Changing a nanobody against a DUF3168 domain-containing protein

Target, a DUF3168 domain-containing protein from Bacillaceae: MMNLLKYLFTLLSQAQKPVYFEQAPEKDSITLAPPKFPYIVFKLPDSLNVENDRQDYSLIIDIWDNRTDTTALENLTSQVDKLLYRLRVTDMNQFLMFERENRLMIPDEDTSIKRRQLQYTVKQYER

Starting nanobody binder, numbered sequentially along the chain: DVQLVESGGGLVQAGGSLGLSCAASGTINSDTIVGWYRQAPGKQREMVATSADVDLTIYADSAKGRFTISRDNAKNTVYLQMNSLKPEDTAVYYCNYGKIYRWYVGDQYWGQGTQVTVSS

Backbone model:
């Protein structure tokens, strides 16, 4: 789990936007200001032991923005998806396969807030 | 604020090798993501290699097998060894630095860049 978290932080940082695990804080602990839009939040809410040597994780990635024109948000969502789409990782003591399940536009009660969600299954095989 | 200073760029013939270095004013440890990005004229800046720890390295497909990122945490320095250089490797190479704080990676820092030119 810890290696997967560090890997995801490293991978998602290529988007060159703030990346948070589970939730964005009210204040970024470095800048002491609210998280700068656009930003990325990822979650690993579930895991399932499928076989003795395989575990599946649900990976949920939210991309948040506050601009009326959502073109840049859509482009960022596609950029993030491209980093993860059918990704296979064999360089660790494990083999990981990423499978994209969904790409969603999720409305917010505050209409100035825009949210896109990517959902993946991460299949982890023991080596 | 972290300052990053790249060095080692220059002109090299195709097939040659070049080593880049980046001195950081901030600490590089197991919670530091460092990397090399490049930008060719008319193109967007792209990742070449990133490292979050000695054993966690991600390379672009164009760099695999030819380029090696390494880090000397004691000297707060990041390196990129580039072998078998091709004209398409011509670009400004930028050092990148970010920290993993508890549950996030916030703002990232960049150097001024160093020019690499590969002649045929």
């Amino acid at each position: 789990m810890m290696n997967l978290l560090k890997y995801l932080f490293t991978l998602l940082s290529q988007a060159q936007k703030p990346v948070y695990f589970e939730q964005a804080p009210e204040k970024d602990s470095i800048t002491l200001a609210p998280p700068k839009f656009p930003y990325i939040v990822f979650k690993l809410p579930d895991s399932l032991n499928v076989e003795n040597d395989r575990q599946d994780y649900s990976l949920i990635i939210d991309i948040w923005d506050n601009r009326t024109d959502t073109t840049a948000l859509e482009n960022l969502t596609s950029q993030v998806d491209k980093l993860l789409y059918r990704l296979r990782v064999t360089d660790m003591n494990q083999f990981l396969m990423f499978e994209r399940e969904n790409r969603l536009m999720i409305p917010d009660e505050d209409t100035s807030i825009k949210r896109r969600q990517l959902q993946y299954t991460v299949k982890q095989y023991e080596r | 604020d972290v300052q990053l200073v790249e060095s080692g760029g220059g002109l090299v013939q195709a097939g040659g090798s070049l080593g880049l270095s980046c001195a950081a004013s901030g600490t590089i440890n197991s919670d530091t993501i460092v990397g090399w990005y490049r930008q060719a004229p008319g193109k967007q800046r792209e990742m070449v290699a990133t490292s979050a720890d000695v054993d966690l390295t991600i390379y672009a497909d164009s760099a695999k097998g030819r380029f090696t990122i390494s880090r000397d945490n004691a000297k707060n320095t990041v390196y990129l060894q580039m072998n078998s250089l091709k004209p398409e490797d011509t670009a400004v190479y930028y050092c990148n630095y970010g920290k993993i704080y508890r549950w996030y990676v916030g703002d990232q820092y960049w150097g001024q860049g160093t020019q690499v030119t590969v002649s045929s």

All structures and binding effects described here are computed predictions, not measurements.

1. Problem: With binder Leu56 to Asn and Val105 to Arg, is predicted binding tightened or loosened? Solution: Greatly loosened, by the look of it. Leu56 in CDR2 rests on target Lys6, Tyr7 and Thr10, and Val105 in CDR3 on target Phe9. Polar replacements may suit this helical surface poorly, but no reliable complex emerges. The starting sequence remains the working design.

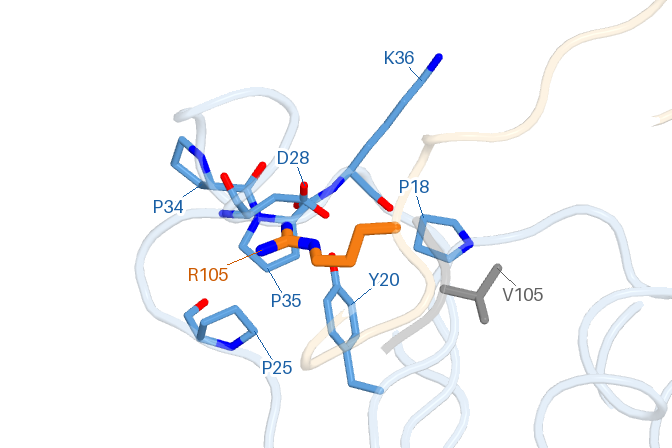
Binder Val105 to Arg, overlaid on the earlier pose near target Pro18, Tyr20 and Asp28, with the old side chain gray, the new orange and target residues blue. Each close-up shows one of several predicted models, with close polar atoms joined by dashes; the text counts only contacts that most of the models share.

2. Problem: What is the expected affinity change with binder Asp31 to Glu, Leu56 to Phe, Ile58 to Ser and Ile100 to Val? Solution: A large decrease, so the working design stands. Serine may be too small and polar to replace Ile58 against target Tyr7, Thr10 and Leu11, but the binder's placement is uncertain and no change can be singled out.

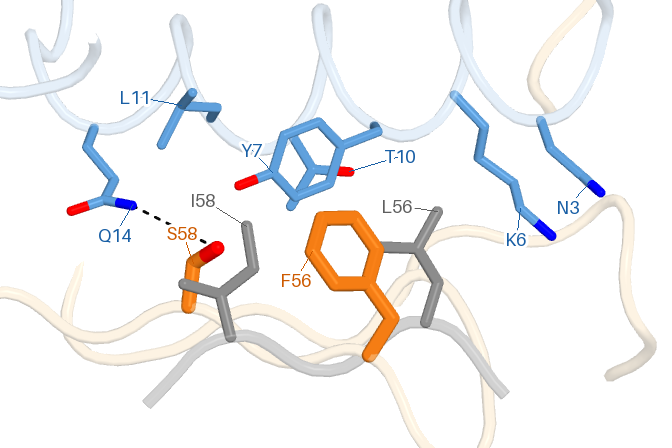
Binder Leu56 to Phe and Ile58 to Ser, with target Lys6, Tyr7, Thr10 and Leu11.

3. Problem: Does binder Val105 to Leu improve predicted recognition of the target? Solution: Yes, greatly. Leucine keeps the contact with target Phe9 and the backbone hydrogen bond to Val19, and adds packing against Ser13 and Val19. Its longer nonpolar side chain probably fills space that valine leaves open. Although binder Tyr104 loses a hydrogen bond to the target's Ser29 backbone, this becomes the working design.

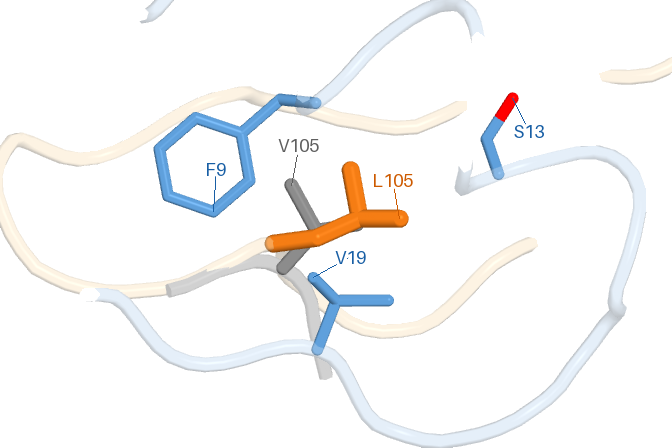
Binder Val105 to Leu, with target Phe9, Ser13 and Val19.

4. Problem: What consequence do binder Leu56 to Tyr, Ile100 to Val, Trp103 to Glu and Gly106 to Ile have for binding? Solution: Predicted binding becomes much weaker, and none is kept. In the working design, Leu56 and Ile100 meet the target helix around Lys6, while Trp103 lies against target Phe21 and Glu22. The new design has no dependable structure to show what goes amiss.

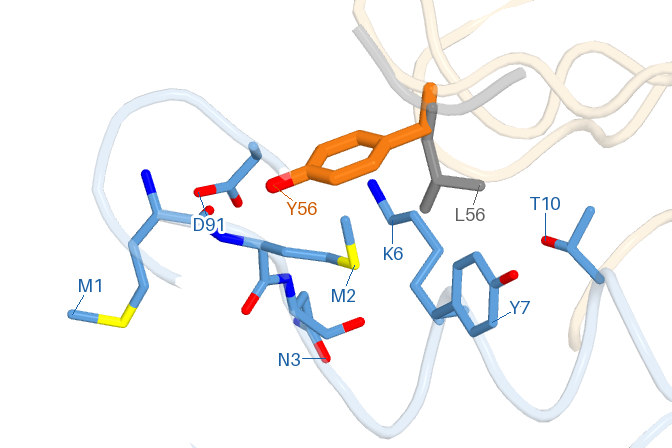
Binder Leu56 to Tyr, overlaid on the earlier pose near target Lys6, Tyr7 and Thr10.

5. Problem: With binder Ile33 to Leu and Asp53 to Asn, is modelled binding tightened or loosened? Solution: Seemingly neither, so the working design stays. Leu33 in CDR1 still meets target Thr10, but neutral Asn53 gives up the salt bridge to target Lys6. New contacts from binder Tyr37 and Arg45 to target Gln16 may offset this and other losses.

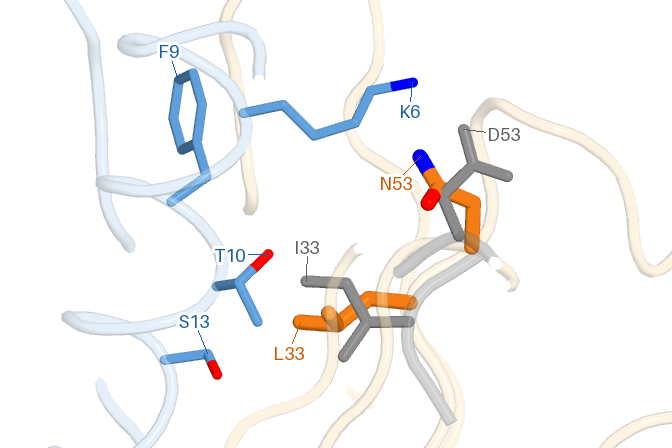
Binder Ile33 to Leu and Asp53 to Asn, with target Lys6, Phe9 and Thr10.

6. Problem: What is the expected affinity change with binder Ile58 to Leu and Leu105 to Arg? Solution: A decrease, and both are dropped. Leu58 keeps the same partners, whereas Arg105 loses the packing against target Phe9, Ser13 and Val19 and the backbone bond to Val19. A charged side chain seems ill suited to this largely nonpolar site.

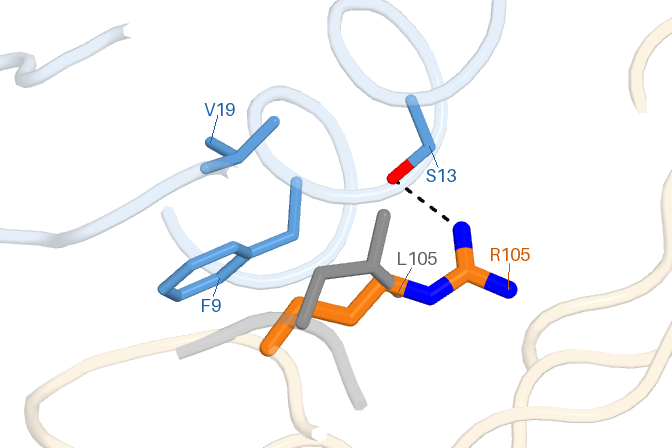
Binder Leu105 to Arg, with target Phe9, Ser13 and Val19.

7. Problem: Do binder Arg102 to Pro and Tyr104 to Arg confer improved recognition? Solution: Yes, predicted recognition improves, and both join the working design. Arg104 retains tyrosine's contacts with target Tyr20 and Ile30, and trades a hydrogen bond to Ser29 for a salt bridge to Asp28. Binder position 102 only grazes the target either way. The charge pair may explain the gain, though proline could also stiffen CDR3.

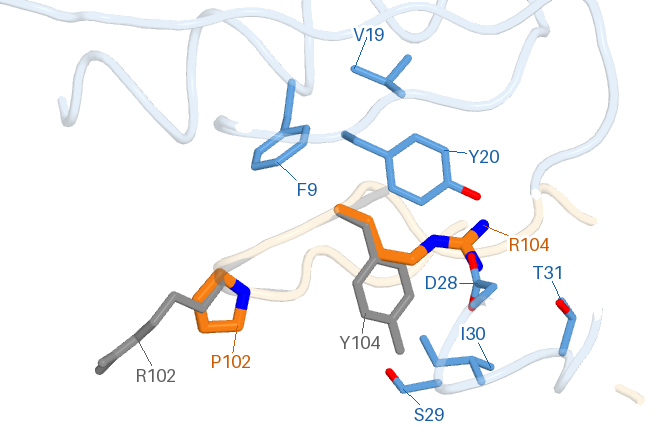
Binder Tyr104 to Arg and Arg102 to Pro, with target Tyr20, Asp28, Ser29 and Ile30.

8. Problem: What do binder Asp55 to Gln and Tyr101 to Lys do to binding? Solution: Computed binding becomes weaker, so neither is kept. Position 55 makes no lasting contact before or after. Tyr101 leans on target Ile30, which lysine merely brushes, so losing the ring's nonpolar surface is a plausible cause.

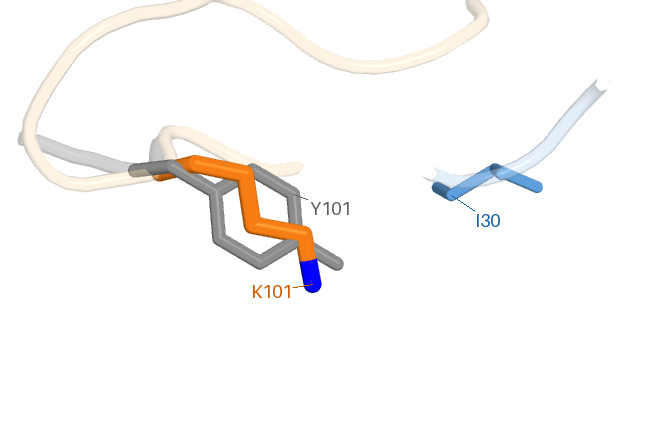
Binder Tyr101 to Lys, with target Ile30.

9. Problem: With binder Ala52 to Gly and Gly98 to Ile, is binding tightened or loosened? Solution: Tightened, the prediction suggests, and both enter the working design. Local contacts do not explain it: Gly52 has less contact with target Lys6 and Thr10, and Ile98 hardly reaches target Ser13. The effect may be indirect, since binder Trp103 gains a hydrogen bond to target Ser29 and binder Gln108 settles against target Gln16.

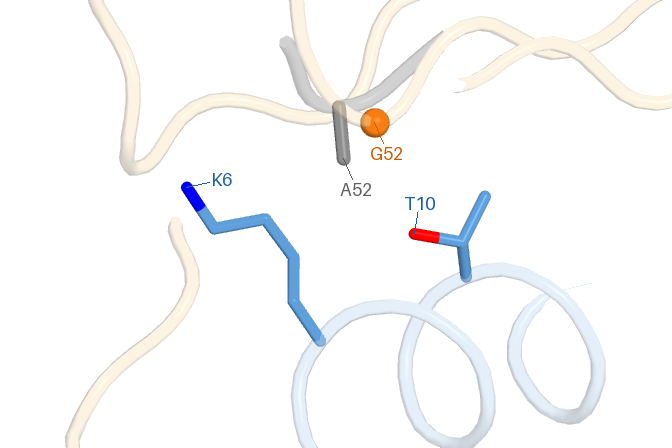
Binder Ala52 to Gly, with target Lys6 and Thr10.

10. Problem: What is the expected affinity change with binder Asp31 to Asn? Solution: None to speak of, and Asp31 stays. Either residue only skims target Lys6, so this CDR1 charge seems to matter little in this design.

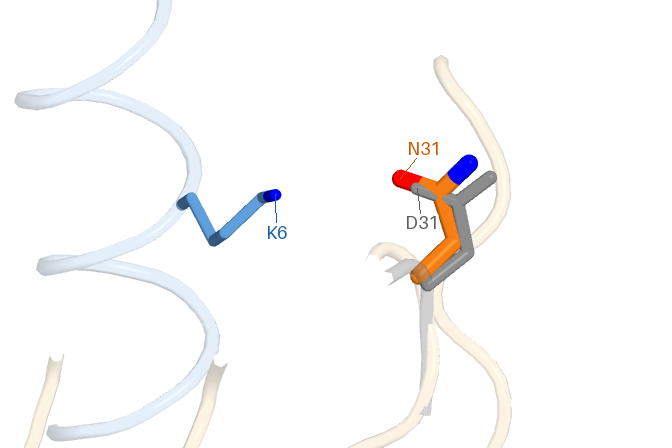
Binder Asp31 to Asn, with target Lys6.

11. Problem: Does binder Asn29 to Asp confer improved recognition? Solution: No; predicted recognition is essentially unaffected, and Asn29 stays. Neither residue holds a contact with the target from this CDR1 position. Binder Trp103 loses its hydrogen bond to target Ser29 at no evident cost.

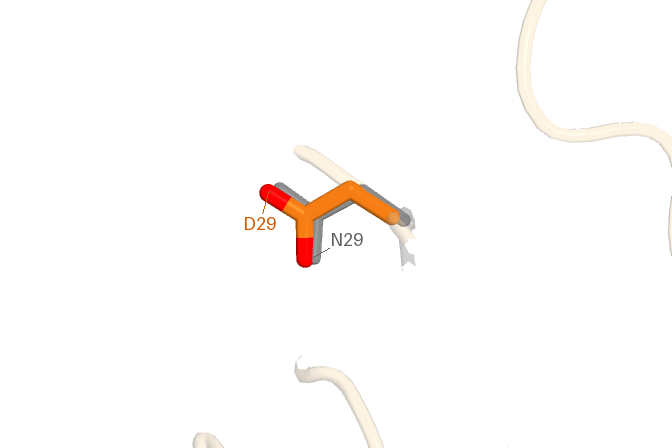
Binder Asn29 to Asp, with no target residue near enough to draw.

12. Problem: What consequence do binder Leu56 to Ile, Trp103 to Asn, Asp107 to Pro and Gln108 to Pro have for binding? Solution: Predicted binding becomes stronger, and all four join the working design. Ile56 adds target Met2 to leucine's partners. Asn103 loses the hydrogen bond to target Ser29 but keeps the backbone bond to Phe21. Pro107 gains nonpolar contact with target Ile30, while Pro108 gives up a hydrogen bond to target Ser13 and most contact with Gln16. Binder Asp31 now forms a salt bridge with target Lys6. No single change can take the credit.

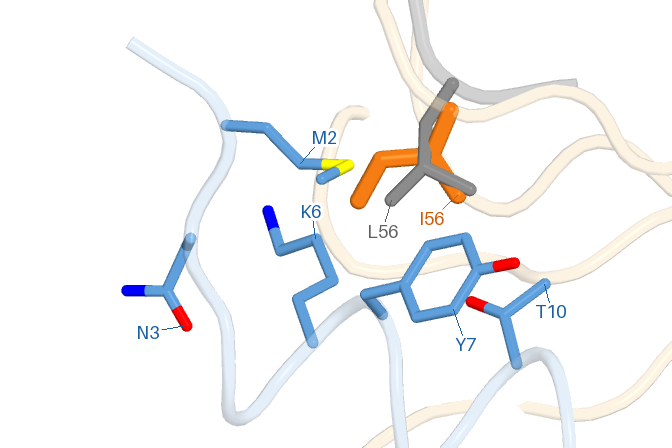
Binder Leu56 to Ile, with target Met2, Lys6, Tyr7 and Thr10.

13. Problem: With binder Asp55 to Phe, Ile58 to Val, Arg104 to Pro and Leu105 to Arg, is modelled binding tightened or loosened? Solution: Sharply loosened, it appears, so the working design stands. No trustworthy complex is found. Proline cannot reproduce Arg104's salt bridge to target Asp28, and Arg105 again brings charge to the site by target Phe9, so both may contribute.

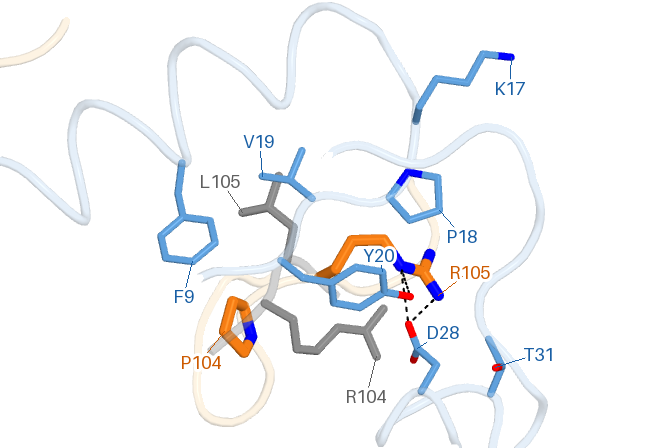
Binder Leu105 to Arg and Arg104 to Pro, with target Phe9, Val19, Tyr20 and Asp28.

14. Problem: What is the expected affinity change with binder Gly52 to Tyr, Ile100 to Trp, Arg104 to Lys and Pro108 to Asn? Solution: A large decrease, and all are discarded. Gly52 lies near target Lys6 and Thr10, and Ile100 against target Lys6 and Phe9. Large rings might crowd this helix, though the binder cannot be placed well enough to tell.

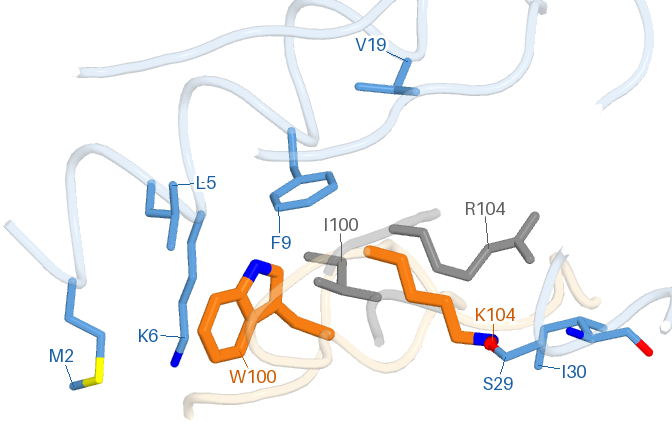
Binder Arg104 to Lys and Ile100 to Trp, with target Lys6, Phe9, Ser29 and Ile30.

15. Problem: Do binder Asp31 to Pro, Ser51 to Pro, Ile58 to Phe and Leu105 to Phe confer improved recognition? Solution: No, predicted recognition worsens greatly, and none is kept. Phenylalanines may overfill the sites beside target Leu11 and Val19, while prolines may distort CDR1 and CDR2. The charge paired with target Lys6 at binder position 31 also goes. Without a settled structure, the cause remains open.

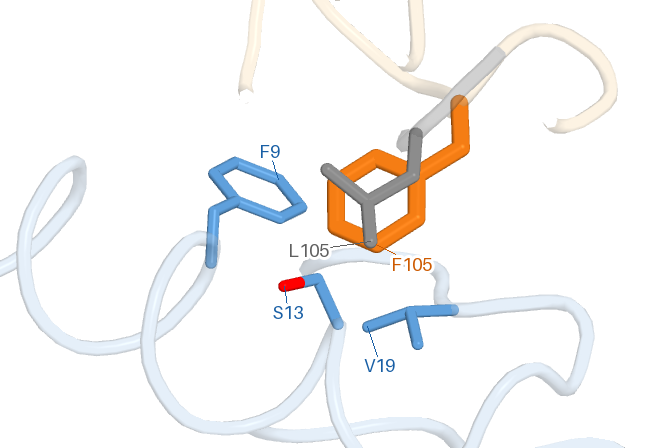
Binder Leu105 to Phe, overlaid on the earlier pose near target Phe9, Ser13 and Val19.

16. Problem: What consequence does binder Ile58 to Leu alone have for binding? Solution: Computed binding is about unchanged, and Ile58 stays. Both isomers cover target Tyr7, Thr10 and Leu11. This points to Arg105 as the trouble in design 6, although the surrounding sequence now differs.

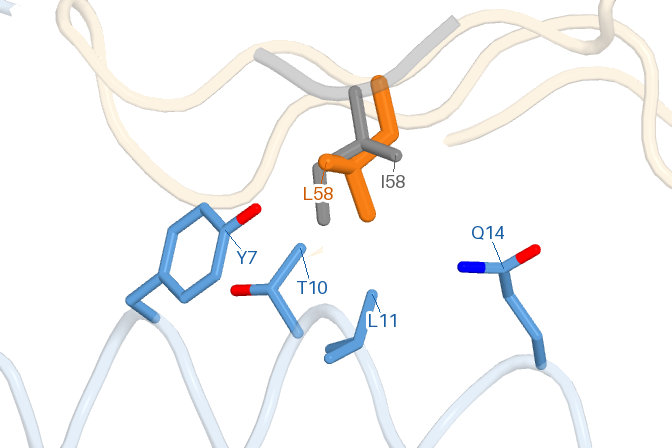
Binder Ile58 to Leu, with target Tyr7, Thr10, Leu11 and Gln14.

17. Problem: With binder Asp55 to Glu, is predicted binding tightened or loosened? Solution: Seemingly neither, so Asp55 remains. Aspartate scarcely reaches target Met1 and Met2, and glutamate finds no regular partner, as fits a position at the interface's edge.

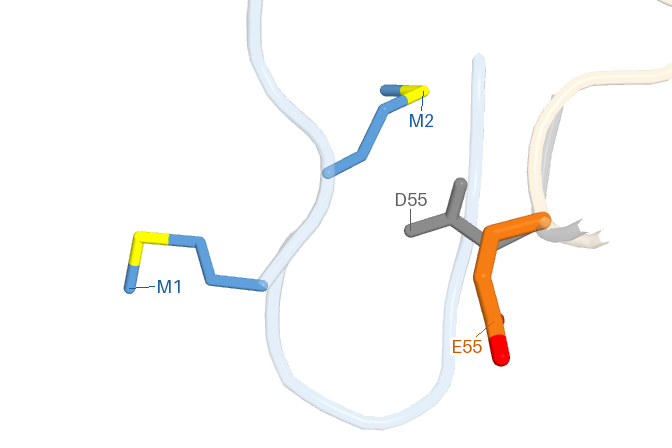
Binder Asp55 to Glu, with target Met1 and Met2.

18. Problem: What is the expected affinity change with binder Asp55 to Pro and Arg104 to Lys? Solution: None to speak of, and neither is adopted. Pro55 gains contact with target Met2 and Asp91. Lys104 preserves the salt bridge to target Asp28 and the packing against Tyr20 and Ile30, adding a hydrogen bond to Ser29. Either long, positive side chain seems to serve.

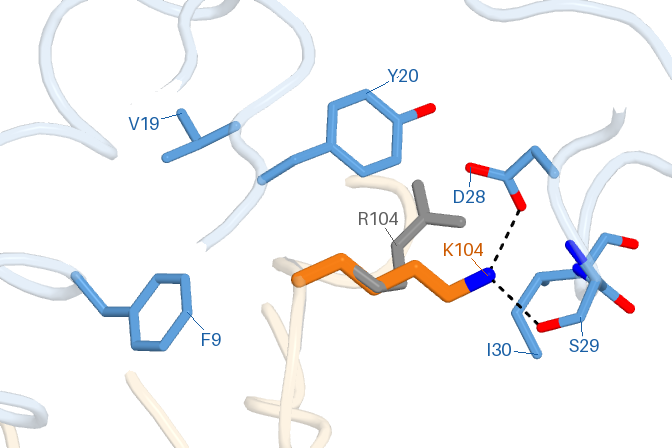
Binder Arg104 to Lys, with target Tyr20, Asp28, Ser29 and Ile30.

The best overall is design 12, which also carries the changes from designs 3, 7 and 9. Its complex is modelled with confidence, and it is predicted to bind far better than the start.

Its sequence: DVQLVESGGGLVQAGGSLGLSCAASGTINSDTIVGWYRQAPGKQREMVATSGDVDITIYADSAKGRFTISRDNAKNTVYLQMNSLKPEDTAVYYCNYIKIYPNRLGPPYWGQGTQVTVSS

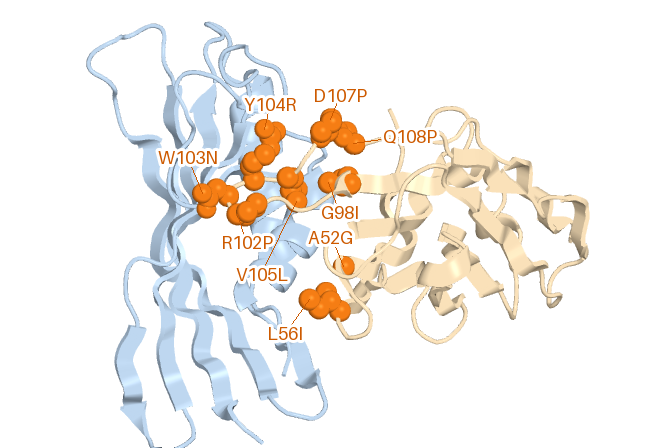
The whole final complex, with the target pale blue, the binder pale orange and side chains that differ from the start as orange spheres.

The predictions favor medium-sized aliphatic side chains against the target's helix. The clearest case is binder Leu105, the only gain traced to a single change, which sits among target Phe9, Ser13 and Val19. Binder Ile33, Ile56, Ile58 and Ile100 cover the helical face from target Lys6 to Leu11, with leucine also acceptable at 33 and 58. Binder Asp31 and Asp53 pair with target Lys6, though neither charge is shown to be essential.

Along the target's strand and the loop beyond it, the predictions favor backbone bonds from binder positions 103 and 105 to target Phe21 and Val19, arginine or lysine at 104 facing target Asp28, and nonpolar surface from binder Tyr101 and Pro107 against target Ile30.

They argue against arginine at binder position 105 and probably lysine at 101. Aromatic rings at 52, 56, 58, 100 or 105, small polar residues at 56 or 58, and proline at 104 also call for caution, although each appears only alongside other changes.